# Shaping a nanobody against a putative quinol monooxygenase

The target is a putative quinol monooxygenase from Asaia, or possibly one domain of it. Its binding site combines a helical surface with a neighboring strand and a short connecting loop.

Target sequence: MRKRSDSGPSPKRRIFLSAKSCVSAIVTVADDHHSACCTLLRDIAVLARQDAGCLRFVVYEDRENRGRFAINEEWEDEVSLQHHLETDHVLKVFDEIGKLGGKIENMWCAIVE

Starting nanobody, 116 residues: QVQLQESGGGLVQAGGSLRLSCVASGRTISNDMNVWFRQAPGKERKFVAAIIDGFTFYAESVKGRFTISRDNAKNTVHLQMNSLKPEDTAVYYCHSWDLSEGKQYWGKGTQVTVSS

Predicted starting complex, target first:
């Protein structure tokens, strides 16, 4: 079962007990904010790798579109990902990207094995 | 144009409950990251709760007491606040971040005052 974000009370979720939880995100900032965003993403990658349950956290910059970054994450389970997303350092990075006018596109994924 | 209007604030005794609402007009906010912030007098604005793509996030200080939810049919975000404490006293701001366009929208805020 997947969590649903409709207007009613959330239905009871089925936890993926042994399944990894993954995120693939694209962050885009204007060219003149490229360096600041790169610093923000580099710093969060270091901190995220120390969060319990982090298996992989990698940041790439698009070689053809400066200021466009791909972030790929793997977490032991949904609980580990949830705890990570609620840390002060993640909340701060979201705030700072917002101050830069950053665009974020998230995919909440499972591994295709 | 795009407007966020908070309501539901007021004076409440410690241990009580309030339900805040934020009604959006001028755009559909169901695909945004919808956030509640709060700002106590003389302090910086602090994150309270957020909802995006079916995920909900809470500041540690409100976890288990506050619940963020969204009514997409009414283009409205809610914050249910239970077991209120005097330290929850603040102006609460509705914030909607259009991640695809990089645009942010803010409400004017609603005062919540918790008396002991």
């Amino acid at each position: 079962m997947r969590k649903r974000s409709d207007s009613g009370p959330s239905p009871k979720r089925r936890i993926f007990l042994s399944a990894k939880s993954c995120v693939s995100a694209i962050v885009t900032v204007a060219d003149d904010h490229h360096s600041a965003c790169c610093t923000l993403l580099r710093d969060i990658a270091v901190l995220a790798r120390q969060d319990a349950g982090c298996l992989r956290f990698v940041v790439y910059e698009d070689r053809e579109n400066r200021g466009r970054f791909a972030i790929n994450e793997e977490w032991e389970d949904e609980v580990s990902l949830q705890h990570h997303l609620e840390t002060d350092h993640v909340l701060k990075v979201f705030d700072e990207i917002g101050k830069l006018g950053g665009k974020i596109e998230n995919m909440w994924c499972a591994i295709v094995e | 144009q795009v407007q966020l209007q908070e309501s539901g604030g007021g004076l409440v005794q410690a241990g009580g409950s309030l339900r805040l609402s934020c009604v959006a007009s001028g755009r559909t906010i169901s695909n945004d990251m919808n956030v509640w912030f709060r700002q106590a007098p003389g302090k910086e604005r602090k994150f309270v709760a957020a909802i995006i793509d079916g995920f909900t996030f809470y500041a540690e200080s409100v976890k288990g007491r506050f619940t963020i939810s969204r009514d997409n049919a009414k283009n409205t975000v809610h914050l249910q606040m239970n077991s209120l404490k005097p330290e929850d006293t603040a102006v609460y701001y509705c914030h909607s971040w259009d991640l695809s366009e990089g645009k942010q929208y803010w409400g004017k805020g609603t005062q919540v005052t918790v008396s002991s």

Every structure and outcome here is a model's estimate, and none has been measured. Numbering runs sequentially along each chain, not by an antibody scheme.

In the starting model, the binder's CDR2 loop spans target Gln82, Leu85, Glu86 and Trp108, while CDR3 covers target Phe94, Ile97, Gly98 and Ile104. Each mutant is compared with the reference, the best design so far. All mutations are in the binder.

## CDR3 and CDR2 at the target's strand and helices

The mutation p.Leu99Phe gives a predicted loss. In CDR3, Leu99 rests against target Ile104, and their backbones share a hydrogen bond. The mutant cannot be placed reliably, perhaps because a rigid ring fits poorly so near the strand.

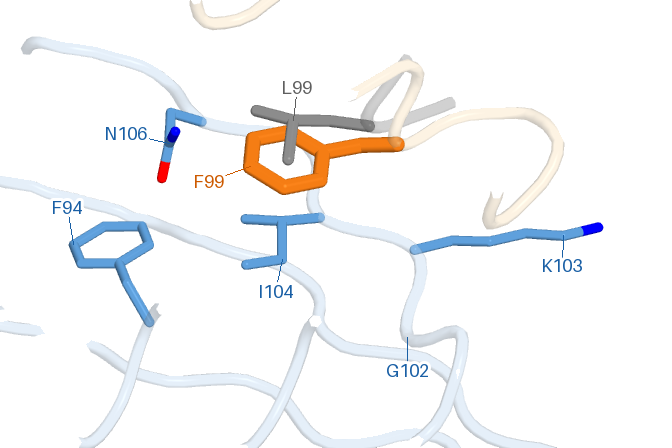
Mutation p.Leu99Phe, overlaid on the reference pose near target Phe94, Ile104 and Asn106, with the old side chain gray, the new one orange and target residues blue. These views use one predicted model apiece and draw its polar contacts as dashes; the discussion ignores those that don't recur across predictions.

In CDR2, p.Ile52Leu is computed to be favorable and becomes the reference. Ile52 only grazes target Asn106, and Leu52 has no persistent partner, so contacts do not explain the gain. Moving the side-chain branch away from the backbone may suit the loop.

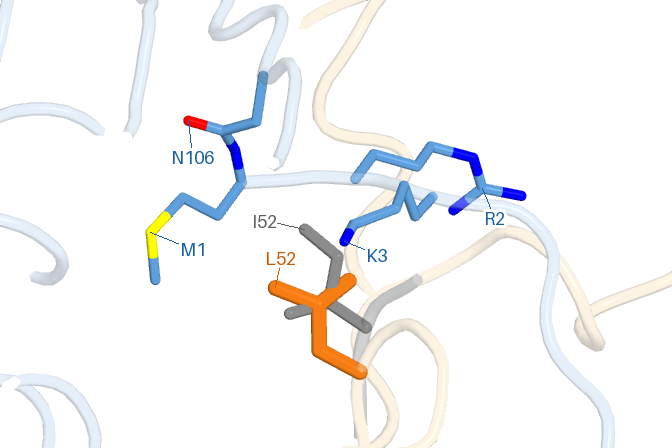
Mutation p.Ile52Leu with target Met1, Arg2, Lys3 and Asn106.

Together, p.Phe57Trp and p.Gly102Asp bring a large predicted loss. In the reference, CDR2's Phe57 lies on target Leu85 and Glu86, and CDR3's Gly102 brushes target Gly102 and Lys103. The mutant has no dependable pose. Either the bigger ring or the replacement of a flexible glycine with an acid could be responsible.

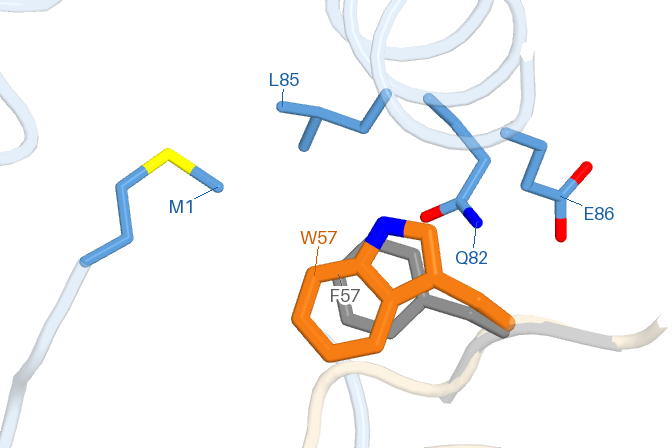
Mutation p.Phe57Trp, overlaid on the reference pose beside target Gln82, Leu85 and Glu86.

With p.Leu52Val, the nanobody is less likely to bind, by the model. Neither residue holds a steady contact, but the pose moves, bringing binder Trp97 against target Ile97 and binder Gln104 against target Gly98. Added contacts evidently need not mean a better fit.

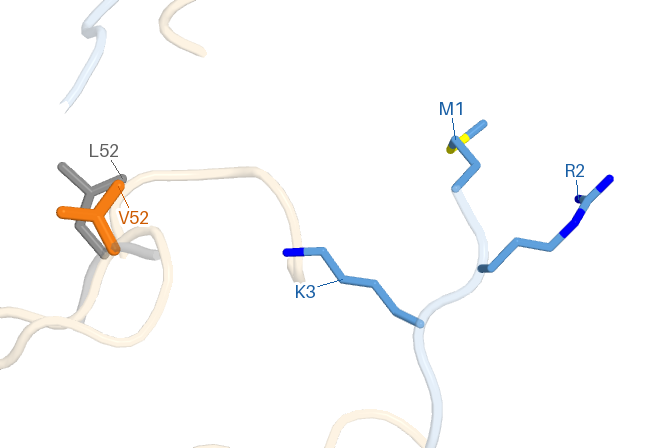
Mutation p.Leu52Val with target Met1, Arg2 and Lys3.

The CDR3 mutation p.Glu101Tyr is computed to be unfavorable. Both side chains merely skim target Lys103, and the binder shifts. Losing a negative charge near lysine might matter, although the reference shows no salt bridge there.

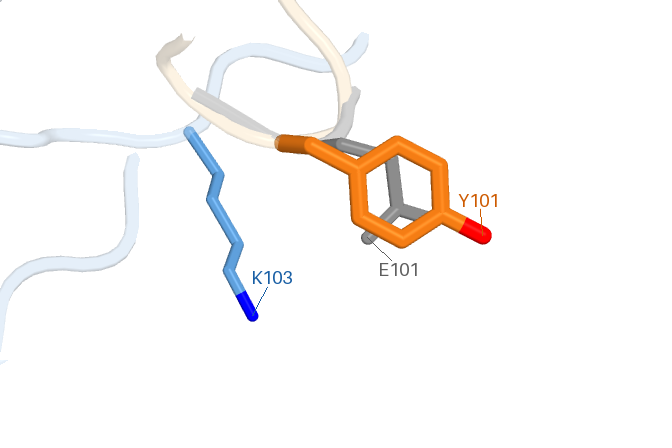
Mutation p.Glu101Tyr beside target Lys103.

For p.Trp97Thr, the predicted loss is large. The binder's Trp97, in CDR3, covers target Phe94, Gly98 and Ile104, and with threonine the model finds no convincing placement. Glycine leaves room on a helix surface that a broad ring can fill, and a small polar residue probably cannot.

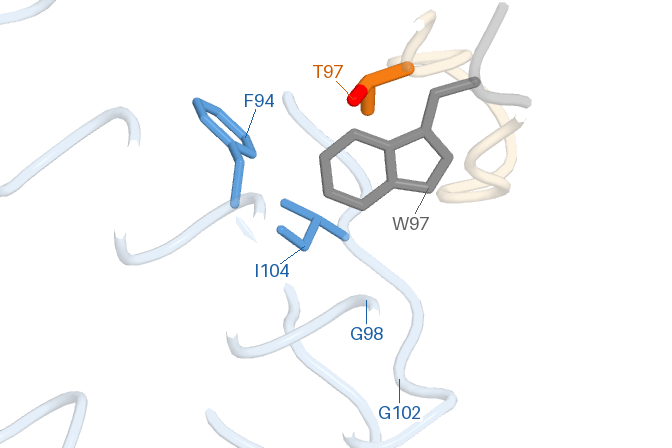
Mutation p.Trp97Thr among target Phe94, Gly98, Gly102 and Ile104.

The mutant p.Leu99Val is much less likely to bind, by the model. Leucine's packing and backbone bond with target Ile104 give way to an uncertain pose. Since both a larger and a smaller hydrophobic residue fare worse, shape appears to matter here.

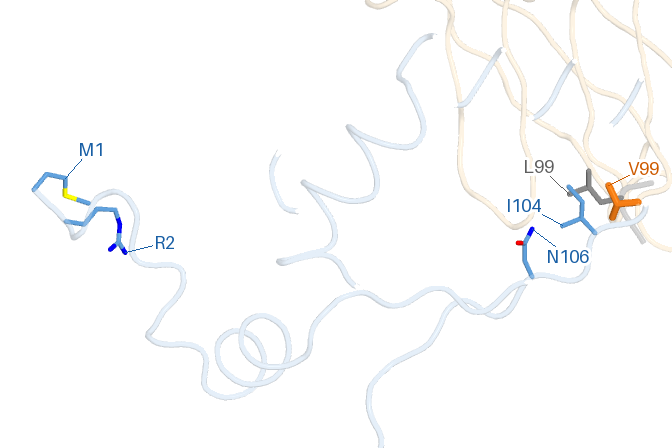
Mutation p.Leu99Val with target Met1, Arg2, Ile104 and Asn106.

Combining p.Leu52Thr with p.Ser100Tyr is computed to be strongly unfavorable. Leu52 has no stable target partner, while CDR3's Ser100 lightly touches target Lys103, Ile104 and Glu105. No reliable complex emerges, and the effects of a polar residue in CDR2 and extra bulk by the strand cannot be separated.

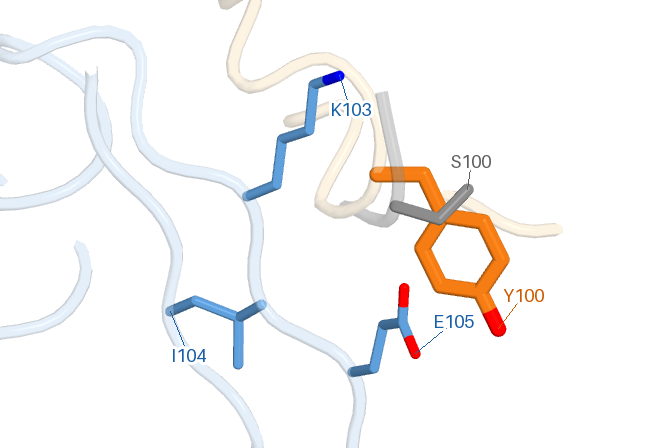
Mutation p.Ser100Tyr alongside target Lys103, Ile104 and Glu105.

## CDR2 around target Trp108

The CDR2 pair p.Gly54Gln and p.Thr56Arg yields a large predicted gain, and both enter the reference. Gly54 has no lasting contact, whereas Gln54 lies against target Trp108, whose flat ring offers a surface for a long side chain. Arg56 keeps threonine's backbone hydrogen bond to target Gln82. In this reference, Leu52 also reaches Trp108, and Ser100 forms a backbone bond with target Ile104. Neither mutation can take the credit alone.

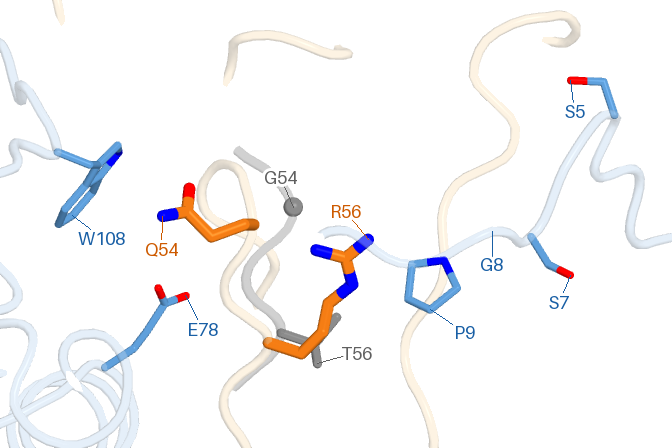
Mutations p.Gly54Gln and p.Thr56Arg with target Ser5, Ser7, Gly8, Pro9, Glu78 and Trp108.

Pairing p.Leu52Thr with p.Ser100Ala produces a large predicted loss. The mutant's pose is unresolved, leaving no assurance of the contacts with target Trp108 and Ile104. Alanine can still make backbone bonds, so suspicion falls on threonine, but it is not isolated.

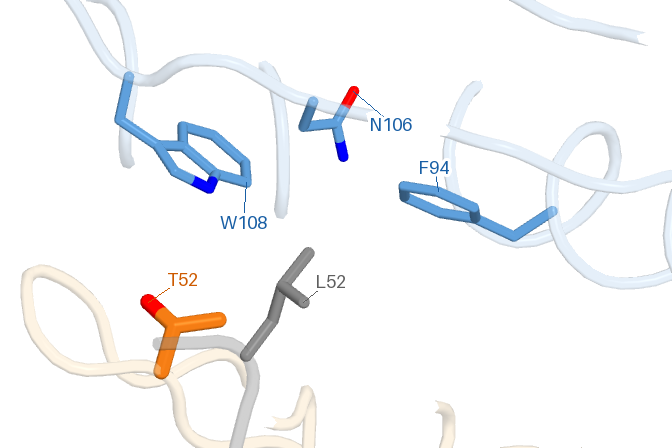
Mutation p.Leu52Thr near target Phe94, Asn106 and Trp108.

The reversal p.Leu52Ile is computed to be highly unfavorable. Isoleucine still meets target Trp108, but the bond between binder Ser100 and target Ile104 disappears. These side chains are isomers, so the position of the branch is the likely cause.

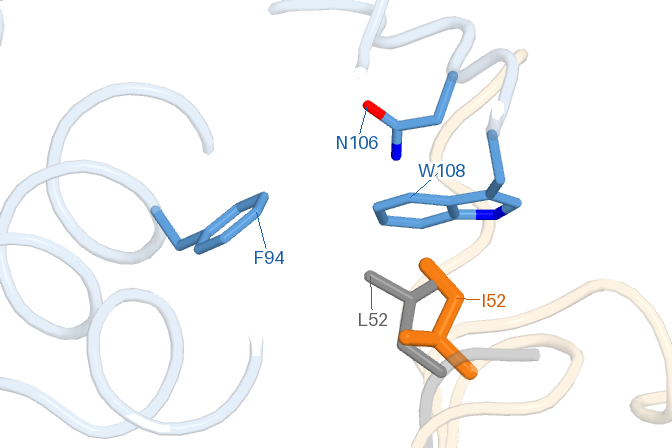
Mutation p.Leu52Ile near target Phe94, Asn106 and Trp108.

Shortening a side chain with p.Gln54Asn also gives a large predicted loss. Asparagine keeps the amide but has one methylene fewer, and it no longer stays on target Trp108. This suggests that reach is what makes glutamine useful.

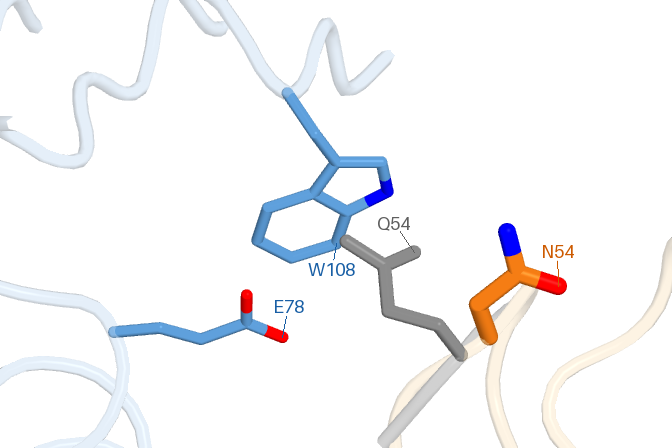
Mutation p.Gln54Asn with target Glu78 and Trp108.

## Target Ile104 and its surroundings

The model rates p.Leu99Thr far less likely to bind. Threonine retains the packing and backbone bond with target Ile104 and adds a hydrogen bond to that residue's backbone. Binder Trp97 also picks up target Ile97, while Ser100 loses its bond. The polar contact apparently cannot replace leucine's hydrophobic fit.

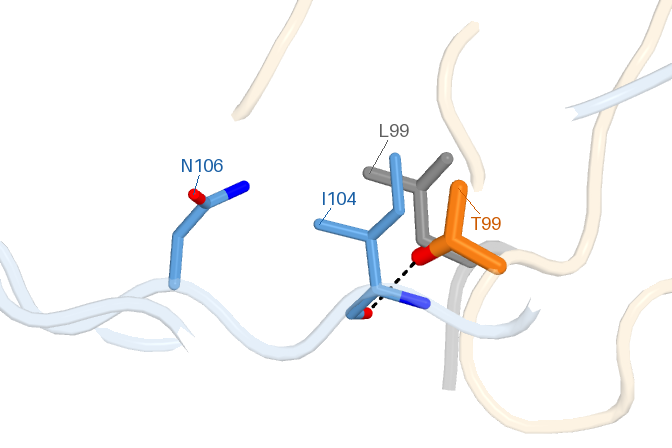
Mutation p.Leu99Thr beside target Ile104 and Asn106.

A mutant carrying p.Met33Ile and p.Leu52Phe shows a large predicted loss. In CDR1, Ile33 sits on target Phe94 as methionine does. Phe52 touches target Asn106 as well as Trp108, but Gln54 leaves Trp108 and Ser100 loses its bond to Ile104. The ring may crowd its neighbors, though Ile33 could contribute.

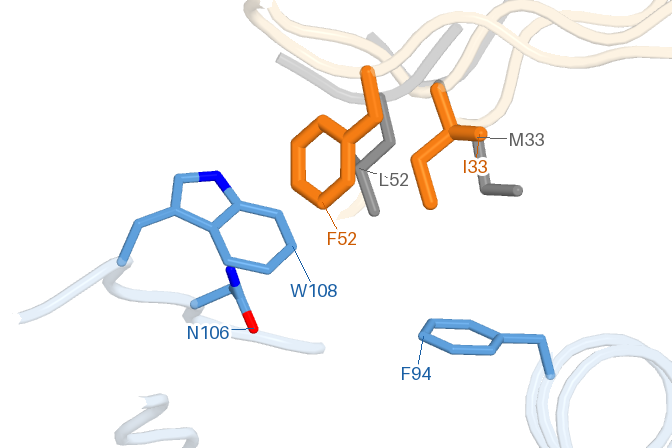
Mutations p.Met33Ile and p.Leu52Phe with target Phe94, Asn106 and Trp108.

In CDR3, p.Gln104Ser is computed to be very unfavorable. The binder's Gln104 hydrogen-bonds to the backbone of target Gly98, whereas serine, presumably too short, holds no contact. The Ser100 backbone bond goes too.

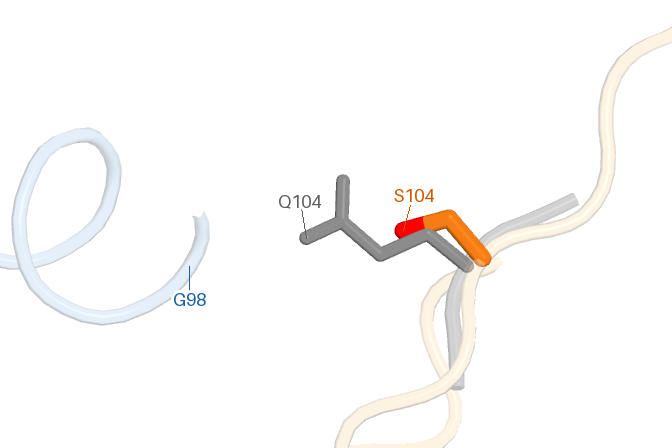
Mutation p.Gln104Ser near target Gly98.

On the present reference, p.Leu52Val causes a large predicted loss. Leucine leans on target Trp108, but the valine mutant has no trustworthy pose. Valine, isoleucine and threonine all branch next to the backbone, a feature this position seems to tolerate poorly.

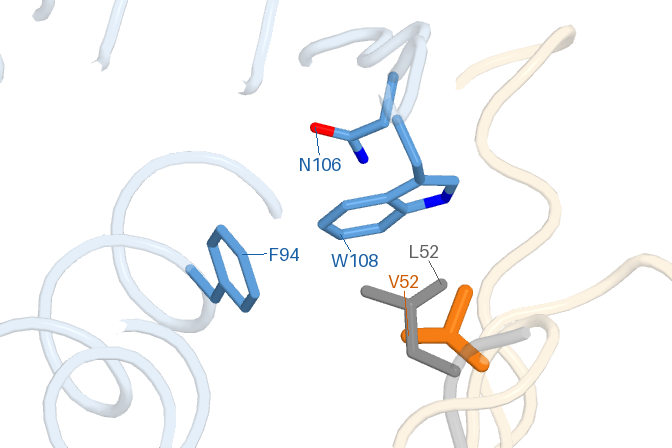
Mutation p.Leu52Val near target Phe94, Asn106 and Trp108.

Introducing p.Ser100Phe with p.Gly102Ser makes binding less likely, by the model. Phe100 trades the backbone bond with target Ile104 for packing on Glu105. Ser102 goes beyond glycine's glancing contact, bonding to the backbones of target Gly101 and Gly102 and resting on Lys103. However, binder Gln104 loses its bond to target Gly98, so the new contacts may come at the expense of CDR3's seating.

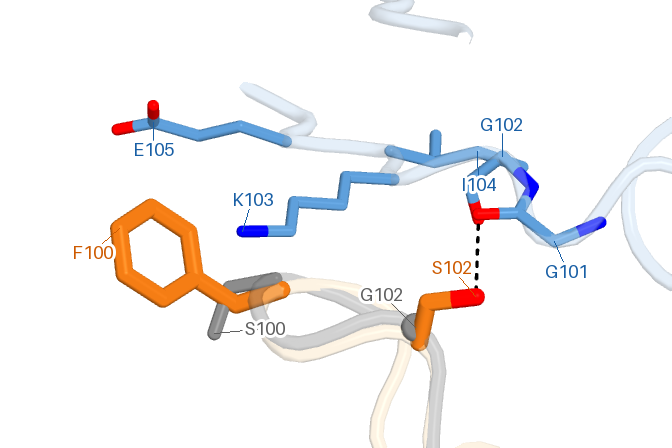
Mutations p.Ser100Phe and p.Gly102Ser with target Gly101, Gly102, Lys103, Ile104 and Glu105.

## CDR2 along target Leu85 and Glu86

The mutation p.Phe57Ile gives a predicted gain and joins the reference. Isoleucine covers target Leu85 and Glu86 as phenylalanine does, and the backbone of binder Tyr58 now bonds to Glu86. The smaller side chain may let the chain settle closer to the helix. Ser100 loses its bond to Ile104, so that bond alone cannot account for the outcomes.

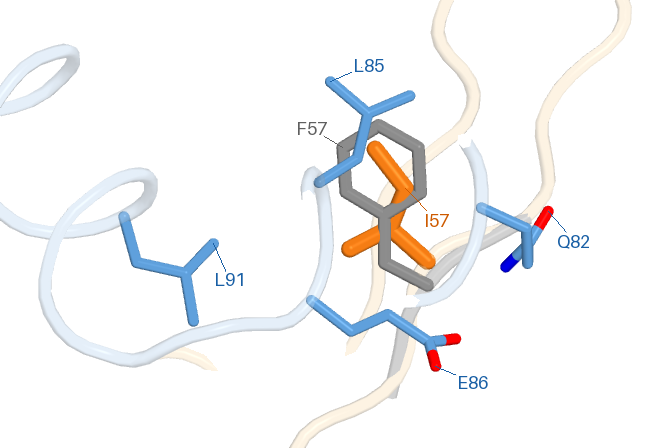
Mutation p.Phe57Ile with target Gln82, Leu85, Glu86 and Leu91.

The combination of p.Asp53Gly and p.Ile57Phe is computed to be strongly unfavorable. In CDR2, Asp53 lies against target Trp108 and hydrogen-bonds to it, while glycine scarcely reaches it. Gln54 leaves Trp108 to bond with target Glu78. Phe57 keeps the helix packing, but Tyr58's bond is lost. Ser100's bond and Trp97's contact with target Ile97 return without rescuing the mutant. Undoing the gain at position 57 probably explains part of the loss, and loosening the hold on Trp108 may add to it.

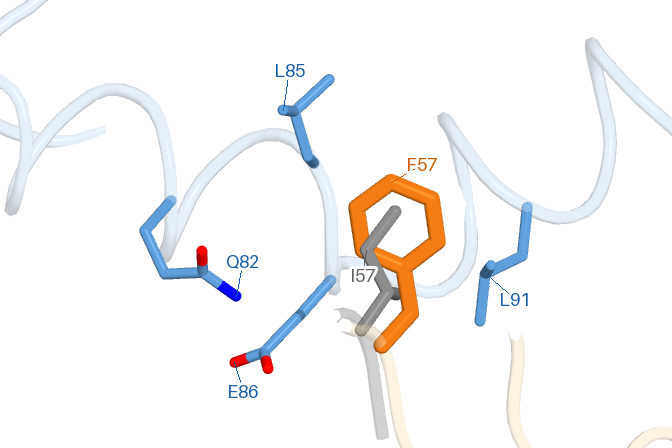
Mutation p.Ile57Phe with target Gln82, Leu85, Glu86 and Leu91.

## The complete interface

The best design carries p.Ile52Leu, p.Gly54Gln, p.Thr56Arg and p.Phe57Ile. Its modelled interface is confident, and it represents a large predicted gain over the start.

Final sequence: QVQLQESGGGLVQAGGSLRLSCVASGRTISNDMNVWFRQAPGKERKFVAAILDQFRIYAESVKGRFTISRDNAKNTVHLQMNSLKPEDTAVYYCHSWDLSEGKQYWGKGTQVTVSS

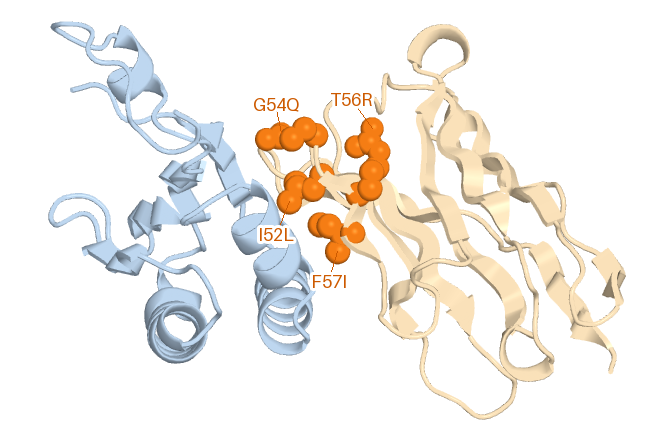
The whole final complex, with the target pale blue, the binder pale orange and side chains that differ from the start as orange spheres.

## What the target wants from a binder

The predictions favor a CDR2 that gathers around target Trp108, with leucine at 52, a hydrogen-bonding aspartate at 53, a long glutamine at 54, and Phe55 bridging to the helix. Along that helix, they favor a compact hydrophobic isoleucine at 57, with backbone bonds from Arg56 to target Gln82 and from Tyr58 to target Glu86. Framework Lys63 forms a salt bridge with Glu86, and Phe47 and Met33 cover target Leu91 and Phe94, respectively, although these roles are not tested individually.

In CDR3, the model prefers a broad aromatic at 97 over target Phe94, Gly98 and Ile104, leucine at 99 against the strand, and a glutamine at 104 that reaches the backbone of Gly98. It disfavors branching next to the backbone at 52 and 99, a ring at 99 or 101, and shorter side chains at 54, 97 and 104. Bulk at 100 is suspect, but appears only in double mutants. Extra contacts are not expected to help when they displace the ones that seat these loops.